Designing a nanobody against PhnA

The nanobody covers a patch of strands and loops on the bacterial alkylphosphonate utilization operon protein PhnA. Hydrophobic side chains and exposed backbone lie there alongside acidic and basic residues.

Target sequence: MNKEPKCPKCGMENTYFDSSTDLYVCPDCSHEFSTEAADDEAEDKTPRDSNGTELLTGDSVTLIKDLKVRGSSIVLKRGTKVKSIRLTEDHEEVDCKIDGTSFVLKTCFLKK

Starting nanobody: EVQLVESGGGVVQPGGSLRLSCAASGFTLSDYGMYWYRQAAGIERELIASIFSDGTIHYVKSVKGRFTISRDNSENTMYLQMNSLRAEDTGLYYCAKGRRPNSFYVDLGADEYAYWGQGTLVTVSS

Residues are numbered sequentially along each chain, without an antibody numbering scheme. All structures here are computer models, and every effect on binding is predicted from them, not measured.

The binder's CDR3 loop runs along target strand residues S102 to K106 and reaches the target loop around L67, while binder framework residues Y37 and L47 meet target R70 to S72. Each variant is compared with the parent sequence, meaning the best design so far.

What does F104Q do? Binder F104, in CDR3, rests against target V69, I74, T101 and F103, and its backbone hydrogen-bonds to that of target S102 and V104.

Result: The variant ranks far lower, and the model cannot place it reliably. Polar glutamine probably replaces the ring's hydrophobic packing poorly.

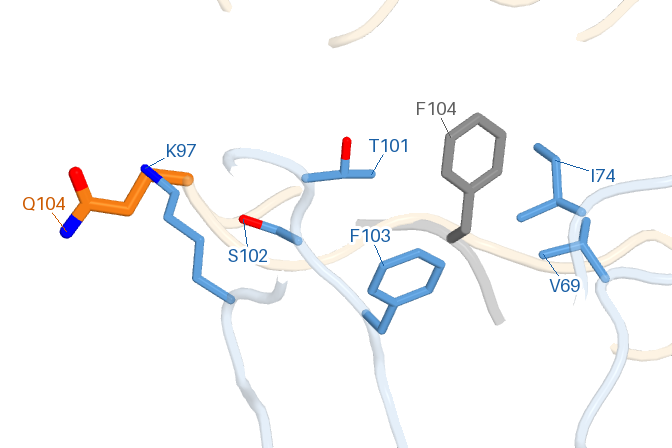
F104Q is shown with the old side chain in gray, the new one in orange and target residues, including V69, I74 and F103, in blue. Here and below, any dashes link polar atoms that lie close in one sampled model; the text follows the consensus of the predictions, so the two can differ.

How does R100K fare? Binder R100, in CDR3, forms salt bridges with target E93 and D95 and touches target V104.

Result: The predicted effect is positive, and R100K enters the parent sequence. Lysine keeps the charge and the contact with target V104 but shows neither salt bridge, so the contacts do not explain the gain.

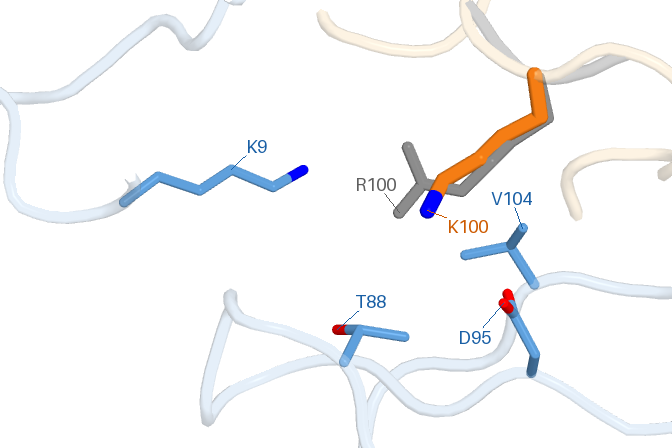
R100K is shown near target T88, D95 and V104.

What follows from S103N/F104V/L108K? In CDR3, S103 touches target S102 and F103, F104 lies against target V69, T101 and F103, and L108 meets target V104 and K106.

Result: This combination ranks far lower, with no dependable binding geometry. Losing the ring or placing lysine beside target K106 could be responsible, but the edits cannot be separated.

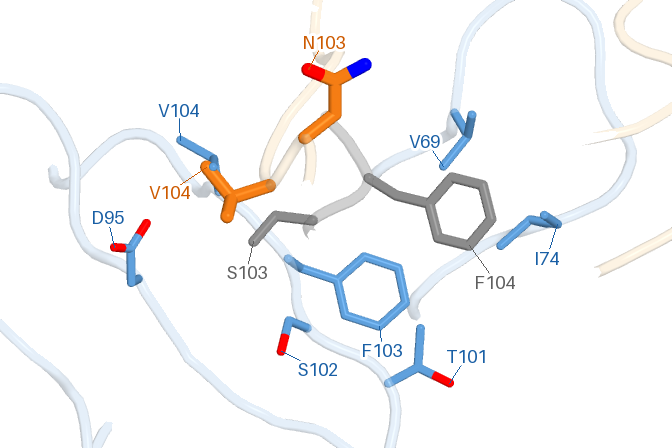
F104V and S103N are shown with target V69, S102 and F103.

What does L108F change? Binder L108 lies against target V104 and K106.

Result: It ranks lower. Phenylalanine keeps both contacts and reaches target E93, while salt bridges appear from binder K100 to target D95 and from binder E112 to target K106. These added contacts leave the drop unexplained.

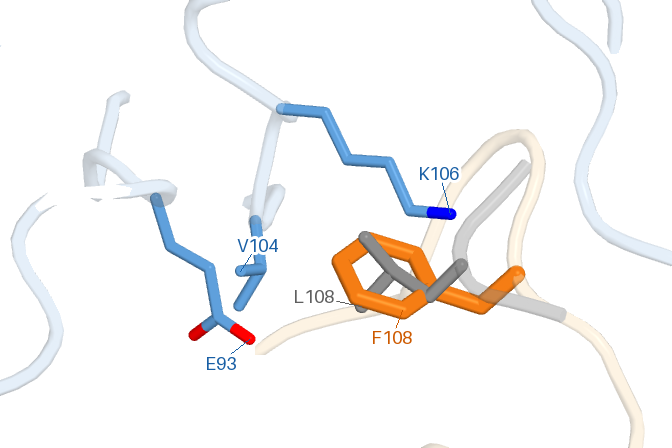
L108F is shown beside target E93, V104 and K106.

How does S103T/D107E/L108W compare? Binder D107, also in CDR3, touches target L67 and F109 and pairs with the backbone of target K68. Binder S103 and L108 sit along the target strand, at S102/F103 and V104/K106 respectively.

Result: The predicted effect is strongly negative, and the binder's position becomes uncertain. All three side chains grow, so crowding is a possible cause.

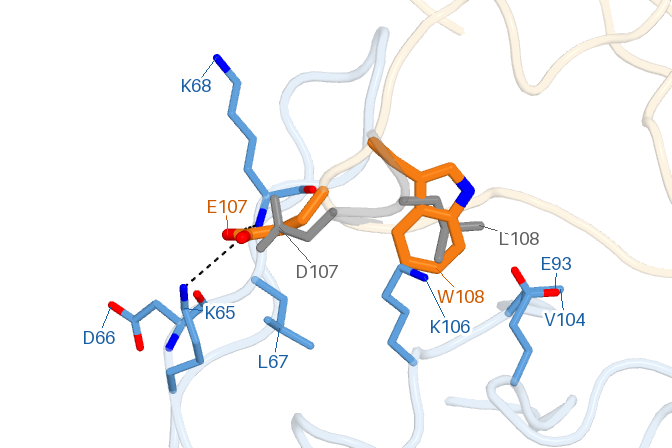
D107E and L108W are shown with target L67, K68, V104 and K106.

What happens with F104R? The binder's ring contacts target V69, T101 and F103, beside its backbone bonds to the target strand.

Result: The variant ranks far below the parent sequence and yields no trustworthy complex. With these neighbouring binder residues, a flexible, charged side chain seems a poor substitute for the ring.

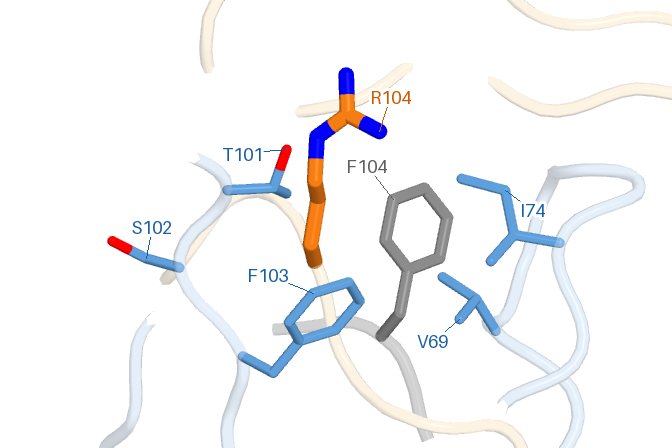
F104R is shown among target V69, I74, T101 and F103.

Where does S103P/V106P/L108F rank? Binder V106, in CDR3, nestles among target L67, K68, V69, L76, F103 and L105 and bonds to the backbone of target V104. Binder S103 and L108 touch the target strand on either side.

Result: It ranks far lower, without a settled placement. Proline lacks a backbone NH and restricts the chain's shape, so the two prolines may disrupt pairing with the strand.

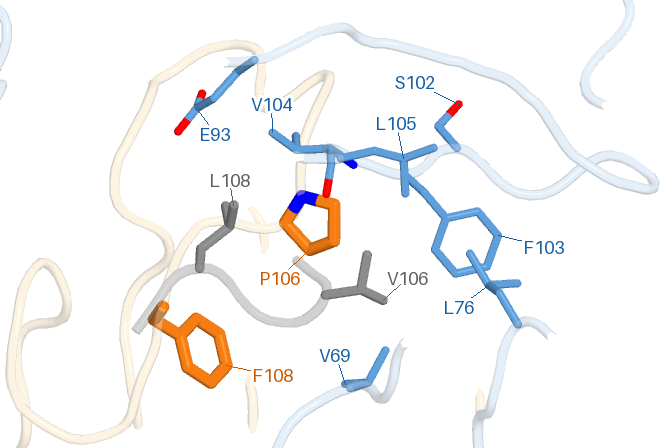
V106P and L108F are shown with target L76, E93, V104 and L105.

What is the effect of D107V? Binder D107 contacts target L67 and F109 and shares a backbone hydrogen bond with target K68.

Result: The predicted effect is strongly negative, and no reliable complex emerges. Despite its hydrophobic neighbours, aspartate may supply a shape and charge that suit this lysine-bearing target loop.

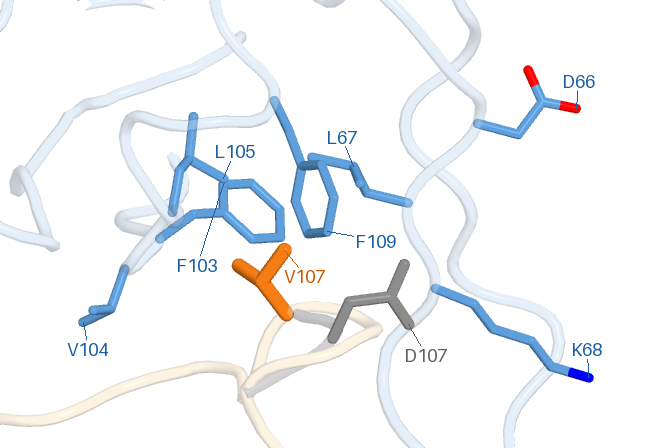
D107V is shown near target L67, K68 and F109.

How does K100W fare? Binder K100 touches target V104.

Result: Tryptophan ranks lower. It contacts target E93 and V104, while binder S103 gains a hydrogen bond to target D95 and binder L108 loses contact with target V104. Removing a positive charge near the target's acidic pair may cost more than the ring provides.

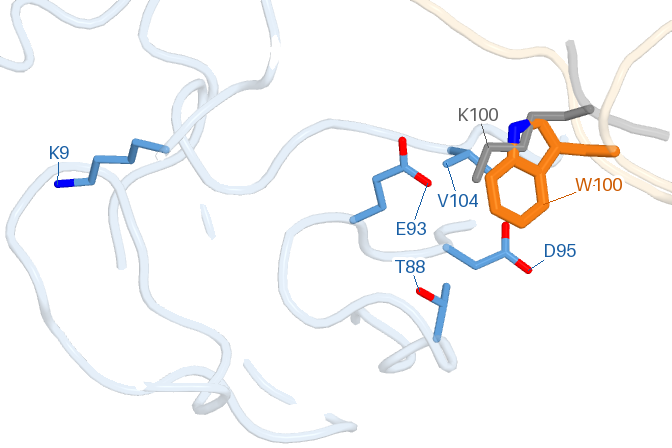
K100W is shown with target E93, D95 and V104.

What comes of S103L/F104Y/V106P? Binder S103 touches target S102 and F103. Binder F104 and V106 both contact target V69 and F103 and bond to the strand's backbone.

Result: The variant ranks far lower, and its binding mode is unresolved. Proline could again disturb backbone pairing, although either other edit may contribute.

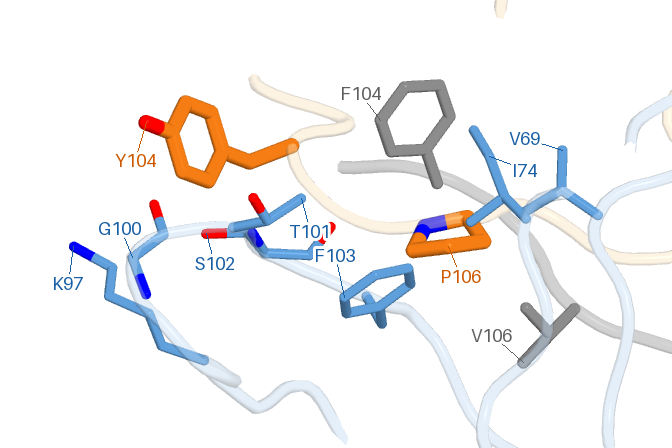
V106P and F104Y are shown with target V69, T101 and F103.

What does S103R/F104R/L108F do? Binder S103 lies against target S102 and F103, binder F104 against target V69, T101 and F103, and binder L108 against target V104 and K106.

Result: The predicted effect is strongly positive, and all three edits join the parent sequence. R103 forms a salt bridge with target D95 and touches target V104. R104 retains the ring's packing partners and backbone bonds. F108 contacts target E93, V104 and K106, and its backbone hydrogen-bonds to target R70. Elsewhere, binder L47 and S50 settle against target G71, replacing the earlier contacts of Y37 and L47.

F104R and L108F each rank lower alone, so their effects depend on context. The new salt bridge may hold CDR3 in a way that accommodates them, but no variant tests S103R alone.

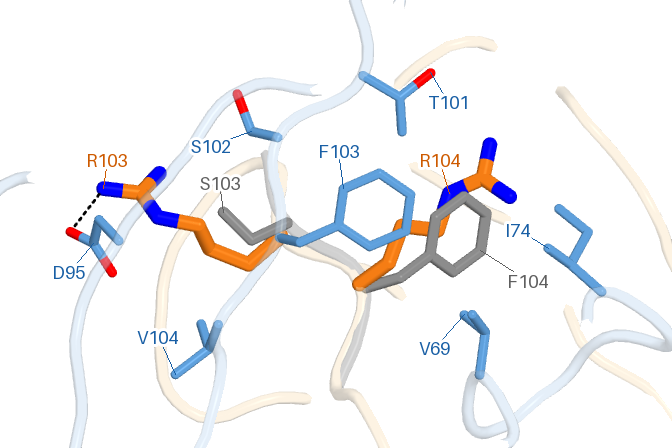
F104R and S103R are shown with target V69, D95, F103 and V104.

How does V106I/D107S/F108L compare? Binder V106 sits among target L67, L76, F103 and L105. Binder D107 meets target L67, K68 and F109, and binder F108 meets target R70, E93, V104 and K106.

Result: It ranks far lower and cannot be positioned with confidence. Extra bulk at 106, lost charge at 107 and the missing ring at 108 are all plausible causes.

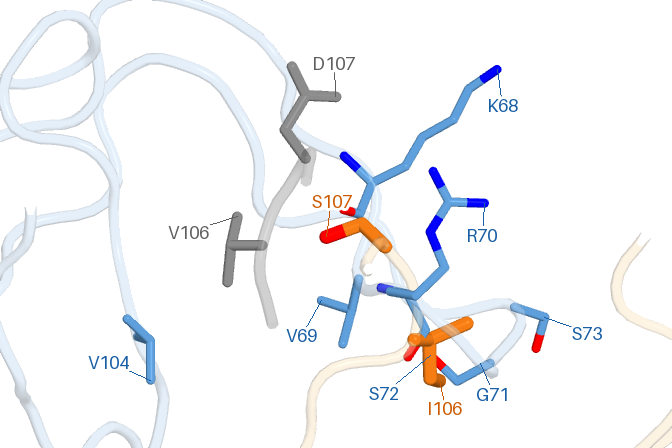
V106I and D107S are shown with target K68, V69, R70 and V104.

What happens on restoring arginine with K100R? In the current parent sequence, binder K100 forms a salt bridge with target D95.

Result: The predicted effect is about neutral, and K100 stays. Arginine makes the same bridge, and binder V106 gains contact with target V104. Either positive side chain appears to serve in this setting.

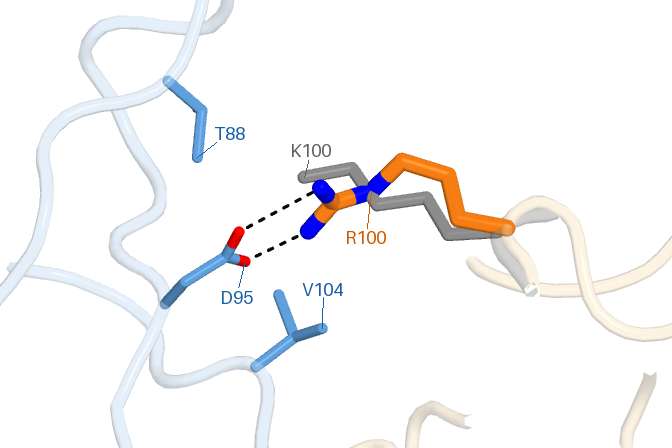
K100R is shown near target T88, D95 and V104.

What does G109E change? Binder G109, in CDR3, only grazes target R70.

Result: The ranking is essentially unchanged, so glycine remains. Glutamate forms a salt bridge with target R70, but binder L47 loses contact with target G71 and binder R104 with target T101. These changes may offset each other.

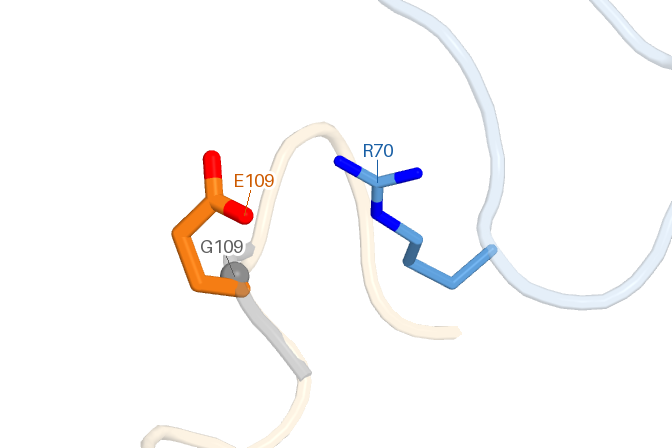
G109E is shown beside target R70.

Where does A114L rank? Binder A114, near the end of CDR3, has no consistent contact with the target.

Result: It ranks higher and is carried into the parent sequence. Leucine makes no lasting target contact either, but binder D107 gains a hydrogen bond to the backbone of target K68, while binder R104 loses contact with target T101. An indirect effect on the loop's shape is possible.

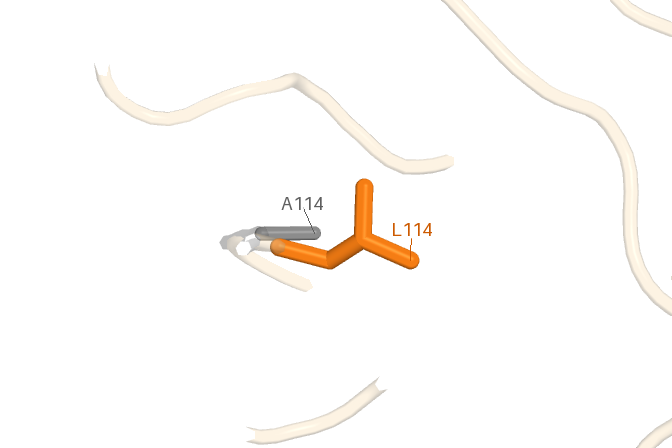
A114L is shown with no target residue close enough to be drawn.

What follows from restoring phenylalanine with R104F? Binder R104 contacts target V69 and F103 and pairs with the backbone of target S102 and V104.

Result: The predicted effect is strongly negative, leaving no convincing arrangement of the complex. The earlier preference for phenylalanine over arginine has reversed, probably because the edits at 103, 108 and 114 collectively change what fits here.

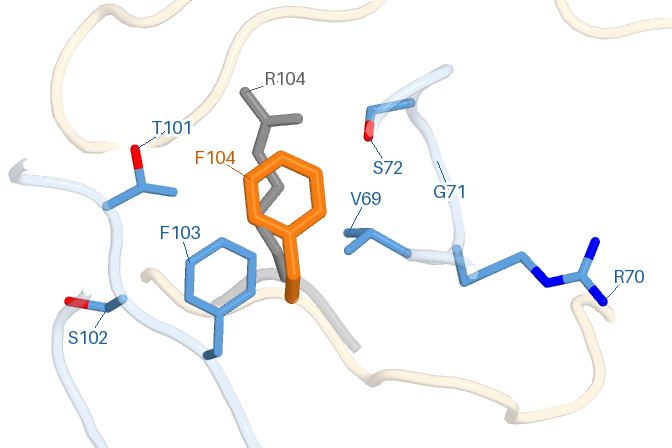
R104F is shown with target V69, T101, S102 and F103.

How does D107Y fare? Binder D107 now forms salt bridges with target K65 and R70, touches target L67 and F109, and hydrogen-bonds to the backbone of target K68.

Result: Tyrosine ranks far lower, with no secure placement on the target. A large neutral ring cannot make those salt bridges and may crowd the loop.

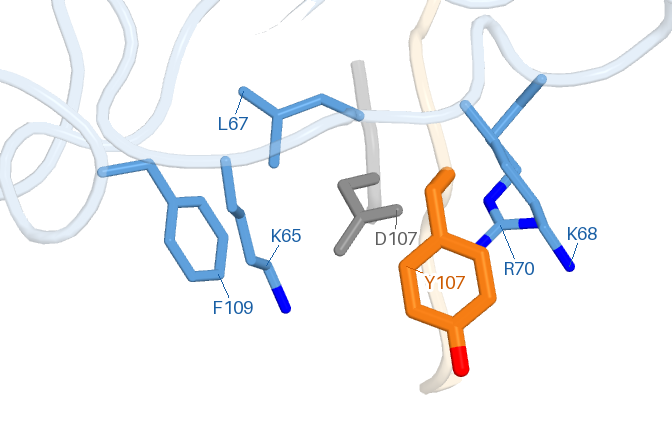
D107Y is shown among target K65, L67, K68, R70 and F109.

The best design overall carries R100K/S103R/F104R/L108F/A114L. It ranks far higher than the start, and its interface is predicted with confidence.

Final nanobody: EVQLVESGGGVVQPGGSLRLSCAASGFTLSDYGMYWYRQAAGIERELIASIFSDGTIHYVKSVKGRFTISRDNSENTMYLQMNSLRAEDTGLYYCAKGRKPNRRYVDFGADEYLYWGQGTLVTVSS

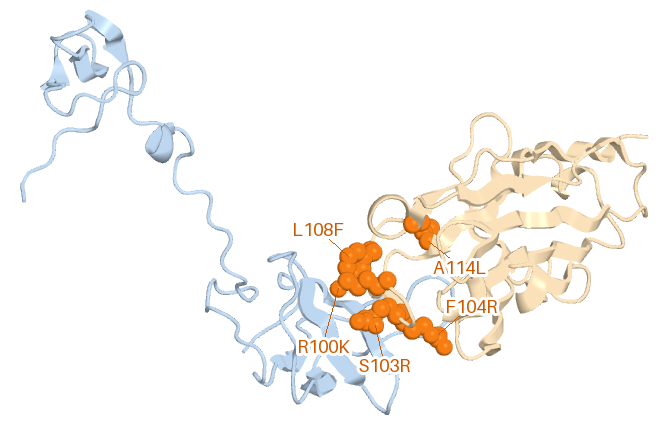
The whole final complex is shown with the target in pale blue, the binder in pale orange and the side chains that differ from the start as orange spheres.

The predictions favor a CDR3 that pairs its backbone with the target strand through positions 104 and 106, and with the target loop through 105 and 107. They also favor positive side chains facing the target's acidic pair: binder R99 meets target E93, and binder K100 and R103 meet target D95. Lysine and arginine rank alike at 100 once R103, R104 and F108 are present. Those three are best kept as a set, since phenylalanine is preferred at 104 and leucine at 108 in the earlier loop.

Valine at 106 fits among target L67, L76, F103 and L105, although it is only ever replaced alongside other edits. Aspartate at 107 suits target K65 and R70, and leucine is favored over alanine at 114, away from the interface. The predictions argue against valine or tyrosine at 107, tryptophan at 100, glutamine at 104, and combinations that put proline into the strand-pairing segment. An added contact or salt bridge alone does not guarantee better predicted binding.